Researcher: The target is a putative isochorismatase from Corynebacterium.

Target sequence: MEPITEDQLRGCVAETMKMEPAEIEVSEELYDQGMNSLQLVTVLTWLQEKGYDVSFADLAEDTRLTAWIELLDI

Starting antibody Fv, with heavy (HC) and light (LC) chains each numbered sequentially: VH: QVQLVQSGAEVKKPGSSVKVSCKASGDTLENVYISWVRQAPGQGLEWMGGIIPIIDYENYAPKFQDTVTITADKSTNTVYMEMRSLRSEDTAVYYCASEDLEDFDEDYSPPWGQGTLVTVSS VL: QSALTQPASVSGSPGQSITISCTGTSSDVGRFDFVSWYQQHPGKAPKLMIFDGSKRPSGVSNRFSGSKSGNTASLTISGLQVEDEADYYCSSIDLRTMAIVFGGGTKLTVL

A model of the two together, with the target as the first chain:
């Protein structure tokens, strides 16, 4: 099993939201940066494909990348 | 263009269960949230719960959490709502309604089903 | 979840404008983020008239407009017609849980 990196997560989010990785504010909620629910589901599906056992509620409760990095232990 | 077609009216006794179907015609369940909403005679709309079929995520209003189960069969584009331990106050019209998972940026009018009357009488 | 408060009834004459209010009681965990308005004629399923506070679905007359300020959303119907007589419901959705709350409904009478 290969754990994902912070850069891979940021890259997935950036691609999903059609942003440059550097444009993402890691300490602000992605919902406040324009993420919609379909985009959240897209990232969730990608994480599940990588073997992470996370739910919609886990990600949606706090949509900051810093929170997700802690949640996923990466 | 999407239509939601619900199963027919039901008459049930208290303590029994009912399972109402909601079939999406012409489209798939991939990008939607399907809600169940009921309306007792002369009363307002009451949200019961919903499901995101693509990830099998369900959420219920606290009032219904112990008695309602919402499921989806993606191969038939059908969502089901099952309510157990029926009481006479559960007599209502039960609607399914779709919601777009995007921020509602698209010019899309999410449909409601036609409603299913469930009558619970002793 | 917090209830959404609507007036029980409003009335107007043909050609006039009326406004229906919808006030959310906010909480630390609740949000009044995405407001929709539904029209319901007797015996019919509700019809979406306004979503995301002010957006109109295809096929809905521009006589229907929505706005939001603070914890209050408003549905304004201009050029009232007899056919506008119906029940009107506001709703909001919490994007973190996908939970939905409806207001109690407003009966619009066109005199």
């Amino acid at each position: 099993m290969e754990p994902i990196t912070e850069d891979q997560l940021r890259g997935c989010v950036a691609e999903t939201m059609k942003m440059e990785p550097a444009e993402i504010e890691v300490s602000e909620e992605l919902y406040d940066q324009g993420m919609n629910s379909l985009q959240l589901v897209t990232v969730l599906t990608w994480l599940q494909e990588k073997g992470y056992d996370v739910s919609f509620a886990d990600l949606a409760e706090d949509t900051r990348l810093t929170a997700w990095i802690e949640l996923l232990d990466i | 263009q999407v239509q939601l077609v619900q199963s027919g009216a039901e008459v049930k006794k208290p303590g029994s269960s009912v399972k109402v179907s909601c079939k999406a015609s012409g489209d798939t369940l991939e990008n939607v949230y399907i809600s169940w909403v009921r309306q007792a005679p002369g009363q307002g709309l009451e949200w019961m719960g919903g499901i995101i079929p693509i990830i099998d995520y369900e959420n219920y209003a606290p009032k219904f959490q112990d008695t309602v189960t919402i499921t989806a069969d993606k191969s038939t584009n059908t969502v089901y709502m099952e309510m157990r331990s029926l009481r006479s106050e559960d007599t209502a019209v039960y609607y399914c309604a779709s919601e777009d998972l995007e921020d509602f940026d698209e010019d899309y009018s999410p449909p409601w089903g036609q409603g299913t009357l469930v009558t619970v009488s002793s | 979840q917090s209830a959404l408060t609507q007036p029980a009834s409003v009335s107007g004459s043909p050609g006039q404008s009326i406004t229906i209010s919808c006030t959310g009681t906010s909480s630390d965990v609740g949000r009044f983020d995405f407001v929709s308005w539904y029209q319901q004629h007797p015996g019919k399923a509700p019809k979406l008239m306004i979503f995301d506070g002010s957006k109109r679905p295809s096929g809905v007359s521009n006589r229907f407009s929505g706005s939001k300020s603070g914890n209050t959303a408003s549905l304004t119907i201009s050029g009232l017609q007899v056919e506008d007589e119906a029940d009107y419901y506001c709703s909001s959705i919490d994007l973190r849980t996908m939970a939905i709350v409806f207001g109690g409904g407003t009966k619009l009478t066109v005199l």

Modeller: Every structure and outcome here is a computed prediction, with nothing measured in a lab.

Researcher: The first round combines HC Y57N, HC D103G and LC R96M. What happens?

Modeller: The variant ranks far lower. In the parent sequence, HC Y57 rests against target F56 and HC D103 touches target N36. LC R96 forms a salt bridge with target E29 and hydrogen bonds to the target backbone at A60 and E61. Methionine cannot reproduce those polar bonds, but the variant has no reliable placement, and any of the mutations could be responsible.

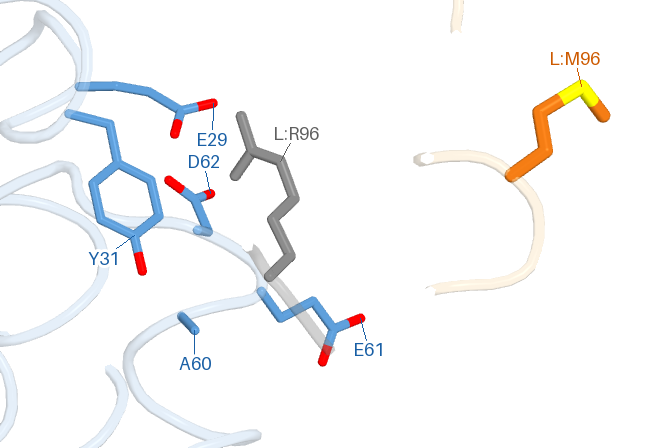
LC R96M is overlaid on the parent pose near target E29, Y31, A60 and E61, with the old side chain gray, the new one orange and target residues blue. In every panel, a dashed line is a polar contact in that particular model; the discussion ignores those that don't recur across predictions.

Researcher: What about HC I55S alone?

Modeller: It is predicted to diminish binding sharply. This CDR-H2 isoleucine sits against a hydrophobic patch formed by target V41, L44 and F56. Small, polar serine probably covers that surface poorly, though its own contacts are uncertain.

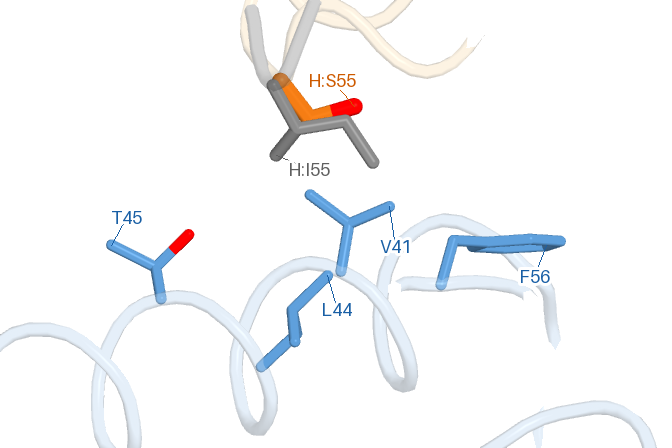
HC I55S is overlaid on the parent pose beside target V41, L44 and F56.

Researcher: And HC Y57H with LC L95V and LC R96L?

Modeller: The modelled interface deteriorates badly, leaving no dependable arrangement. Both original CDR-L3 residues lie against target Y31, and leucine at LC 96 cannot pair with target E29. That lost charge may matter, as may the altered ring beside target F56.

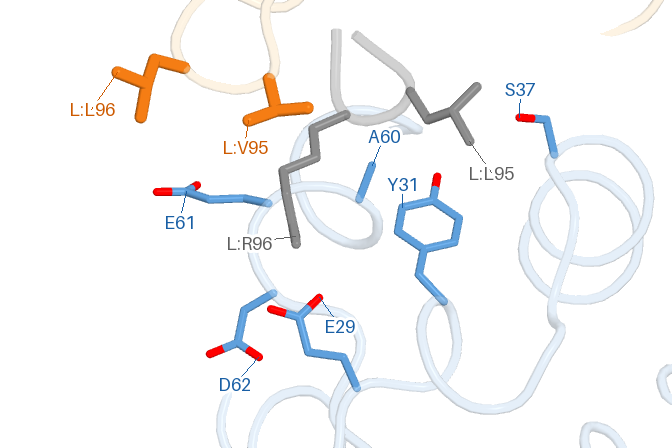
LC R96L and L95V are overlaid on the parent pose near target E29, Y31 and A60.

Researcher: How does HC Y57F fare?

Modeller: It ranks lower, though less drastically than the earlier variants. Phenylalanine keeps a ring that could meet target F56, yet the complex becomes uncertain. The tyrosine hydroxyl has no identified bond to the target, so the contacts don't explain the loss.

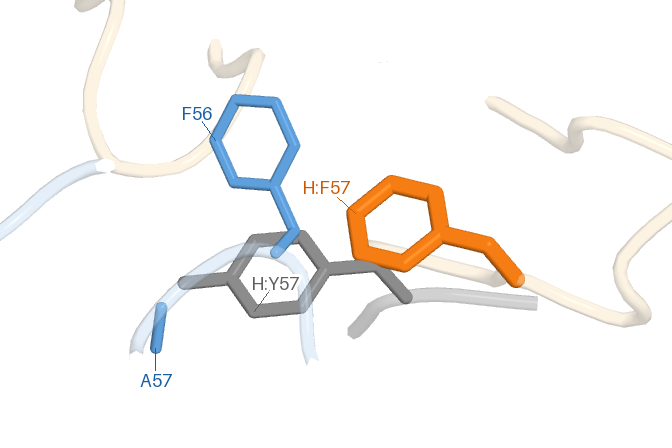
HC Y57F is shown beside target F56 and A57.

Researcher: What comes of HC E102V, HC D103Y and LC R96I?

Modeller: A much weaker binder is expected. The mutations replace CDR-H3 acids that touch target L38 and N36, along with the arginine paired with target E29. The new contacts are unresolved, and the effects cannot be separated.

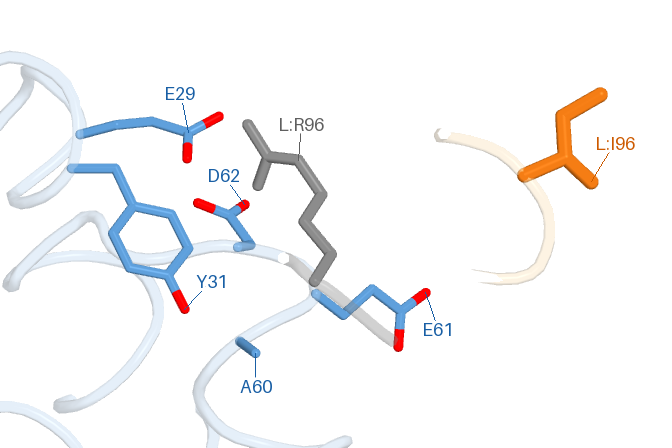
LC R96I is overlaid on the parent pose near target E29, Y31 and A60.

Researcher: What does HC I55L do?

Modeller: It ranks far lower, with no trustworthy placement. Leucine is about as hydrophobic as isoleucine but branches farther from the backbone. This suggests that shape matters beside target V41, L44 and F56, either for the fit or for the loop's own conformation.

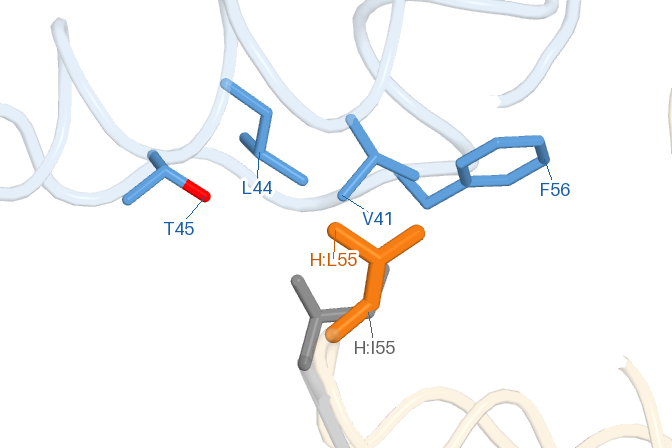
HC I55L is overlaid on the parent pose beside target V41, L44 and F56.

Researcher: And HC Y57V?

Modeller: That is predicted to diminish binding greatly. Valine's position is uncertain, but it probably cannot replace the broad ring against target F56. The milder loss with phenylalanine fits that reading.

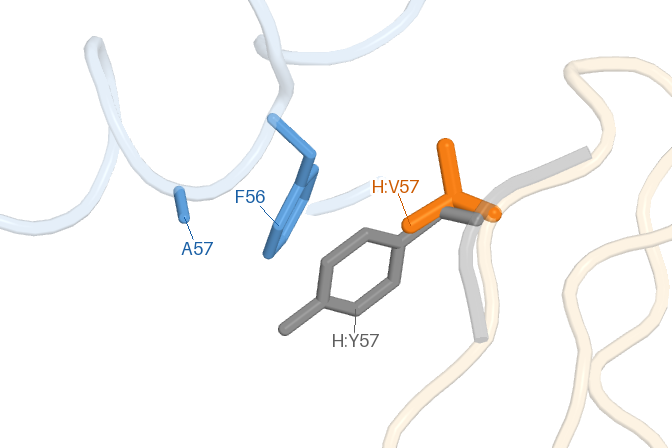
HC Y57V is overlaid on the parent pose beside target F56 and A57.

Researcher: The next round has HC Y57T, HC L101F and LC R96K. How does it compare?

Modeller: The modelled interface deteriorates severely and loses its defined geometry. HC L101 originally nestles against target S37 and L38, with hydrogen bonds between the backbones that a bulkier residue might disturb. Lysine keeps the charge at LC 96 but lacks arginine's spread of hydrogen bond donors. Since the HC 57 ring also goes, no single cause emerges.

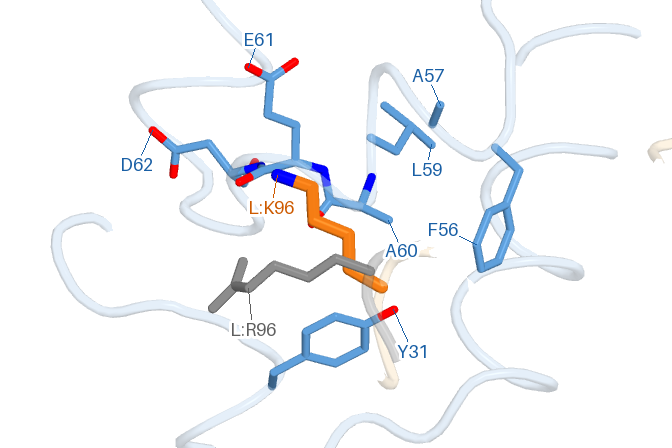
LC R96K is overlaid on the parent pose near target Y31, A60 and E61.

Researcher: What about HC E102K, HC D103G and LC L95W?

Modeller: This variant ranks far lower and cannot be placed with confidence. It reverses a charge beside target L38, removes a side chain by target N36 and adds bulk at target Y31. Any of these might disrupt the fit.

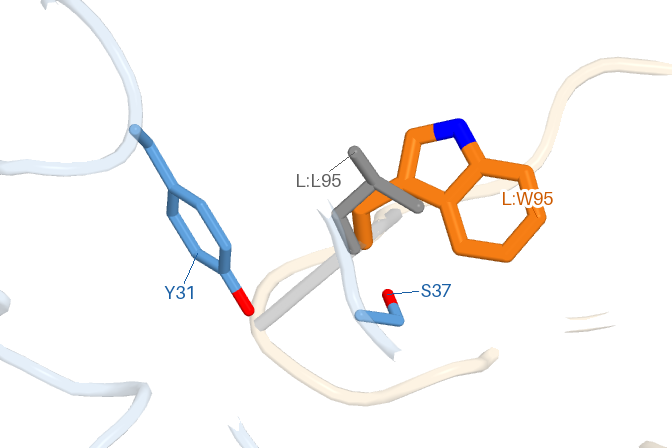
LC L95W is overlaid on the parent pose near target Y31 and S37.

Researcher: And HC L101Y, HC D103S and LC L95V?

Modeller: It is expected to be a far weaker binder. The original residues meet target N36 to L38 and Y31, while their replacements have no reliable contacts to compare. Crowding at HC 101 is one possibility. The starting design remains the parent sequence.

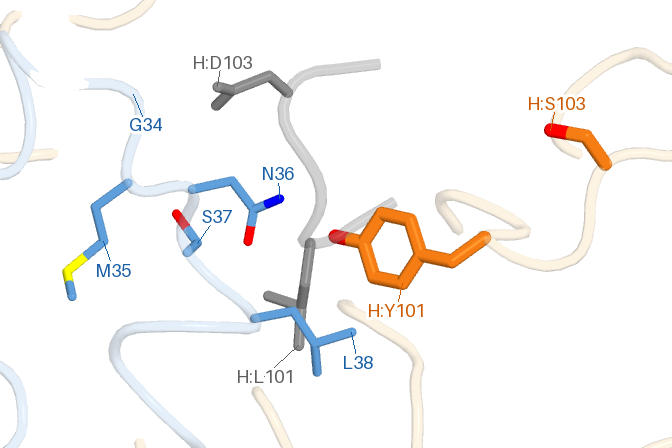
HC L101Y and D103S are overlaid on the parent pose near target N36, S37 and L38.

Researcher: How do HC I55V, HC E102D and HC D103R fare together?

Modeller: The modelled interface improves, and this becomes the parent sequence. HC D102 still touches target L38 and gains a hydrogen bond to target N36, perhaps because the shorter acid sits better there. HC V55 keeps only target L44 from its patch, but retains isoleucine's branching next to the backbone, which serine and leucine lack. HC R103 loses the contact with target N36. No mutation can be credited alone.

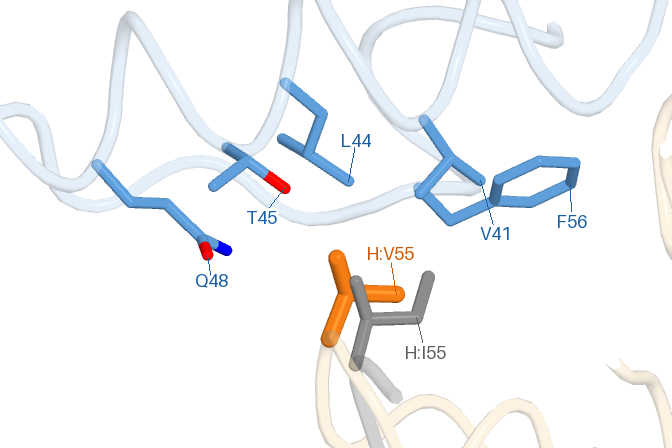
HC I55V is shown with target V41, L44 and F56.

Researcher: From there, what does HC R103E do?

Modeller: It is predicted to boost binding and is carried forward. Where arginine has no consistent partner, glutamate forms hydrogen bonds with target S37, including its backbone. The gain belongs to this mutation, plausibly because a carboxylate can accept bonds from both a backbone amide and a serine hydroxyl.

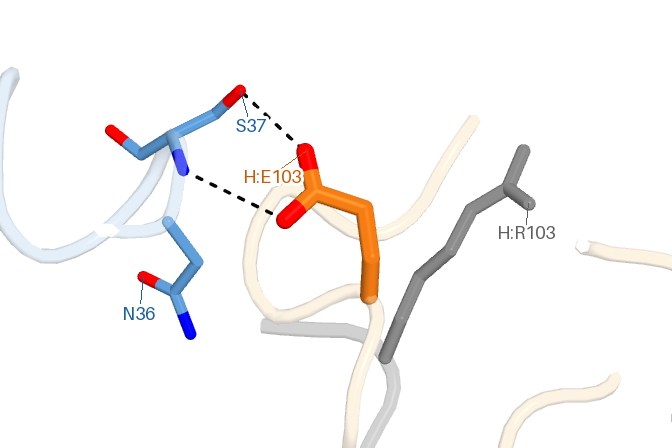
HC R103E is shown beside target N36 and S37.

Researcher: What about LC M98Y?

Modeller: It ranks far lower, so the parent sequence stays. The flexible methionine lies against target F56. A rigid ring may be hard to accommodate in this loop, though the complex is too uncertain to show that.

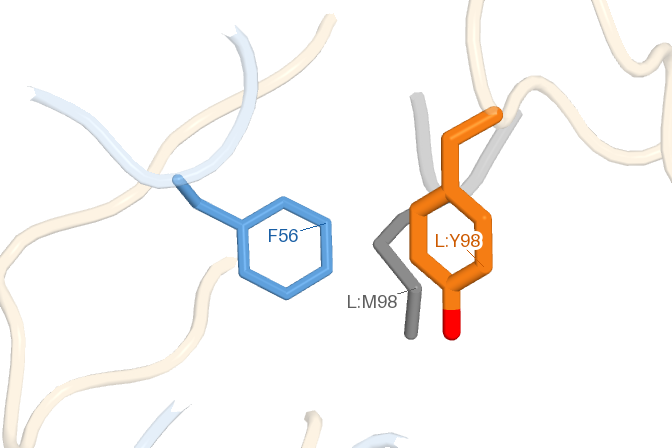
LC M98Y is overlaid on the parent pose beside target F56.

Researcher: And LC M98Y together with LC I93L and LC L95I?

Modeller: That ranks higher, and all three enter the parent sequence. LC Y98 keeps the contact with target F56 and adds a hydrogen bond to target S37. LC I95 preserves the packing and backbone hydrogen bond with target Y31, while LC 93 has no lasting target contact before or after. Since tyrosine alone ranks far lower, one or both companions probably adjust CDR-L3 to accommodate it.

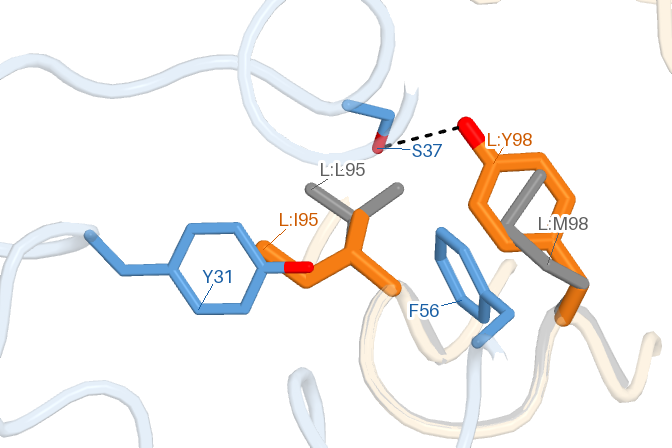
LC L95I and M98Y are shown with target Y31, S37 and F56.

Researcher: What happens with HC E103Y, LC V35I and LC Y98R?

Modeller: The modelled interface deteriorates sharply, with no clear placement, and none is kept. HC E103 and LC Y98, which both hydrogen bond to target S37, are replaced, and a charge arrives where a ring meets target F56. These are plausible causes, although LC V35 in CDR-L1, which makes no steady contact, could matter indirectly.

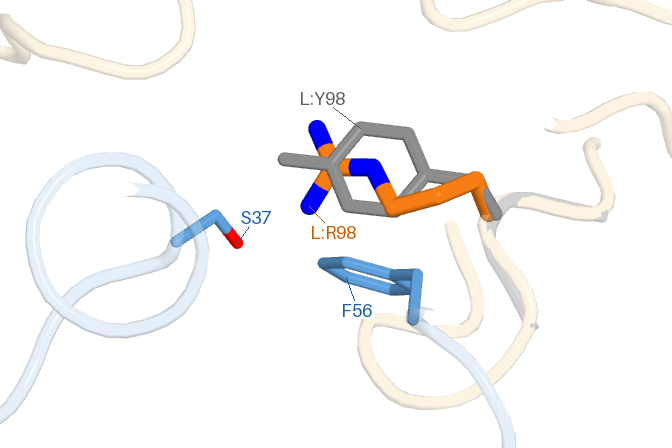
LC Y98R is overlaid on the parent pose near target S37 and F56.

Researcher: Which design is best overall?

Modeller: The one carrying HC I55V, E102D and D103E with LC I93L, L95I and M98Y. It ranks far higher than the start, and its interface is confidently predicted.

Its sequence: VH: QVQLVQSGAEVKKPGSSVKVSCKASGDTLENVYISWVRQAPGQGLEWMGGIIPIVDYENYAPKFQDTVTITADKSTNTVYMEMRSLRSEDTAVYYCASEDLDEFDEDYSPPWGQGTLVTVSS VL: QSALTQPASVSGSPGQSITISCTGTSSDVGRFDFVSWYQQHPGKAPKLMIFDGSKRPSGVSNRFSGSKSGNTASLTISGLQVEDEADYYCSSLDIRTYAIVFGGGTKLTVL

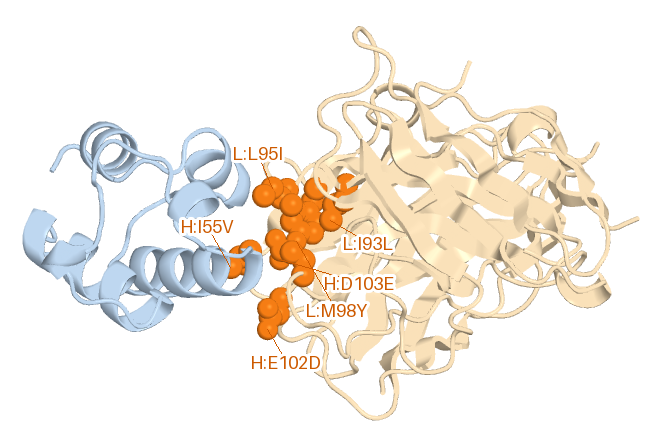
The whole final complex shows the target in pale blue and the binder in pale orange, with side chains that differ from the start as orange spheres.

Researcher: What does this target want from a binder?

Modeller: The predictions favor hydrophobic and aromatic cover for target F56 from HC I52, HC Y57 and LC Y98, the last only alongside its CDR-L3 companion mutations. Near target L44, they favor isoleucine or valine at HC 55.

Around target N36 to L38, they favor HC L101 for packing and backbone bonding, with aspartate at HC 102 and glutamate at HC 103 as hydrogen bond acceptors. LC I95 meets target Y31, and LC R96 pairs with target E29.

They disfavor serine or leucine at HC 55 and every tested replacement of HC Y57. Replacing LC R96 or putting a ring at HC 101 also looks unfavorable, though that evidence comes only from combined mutations.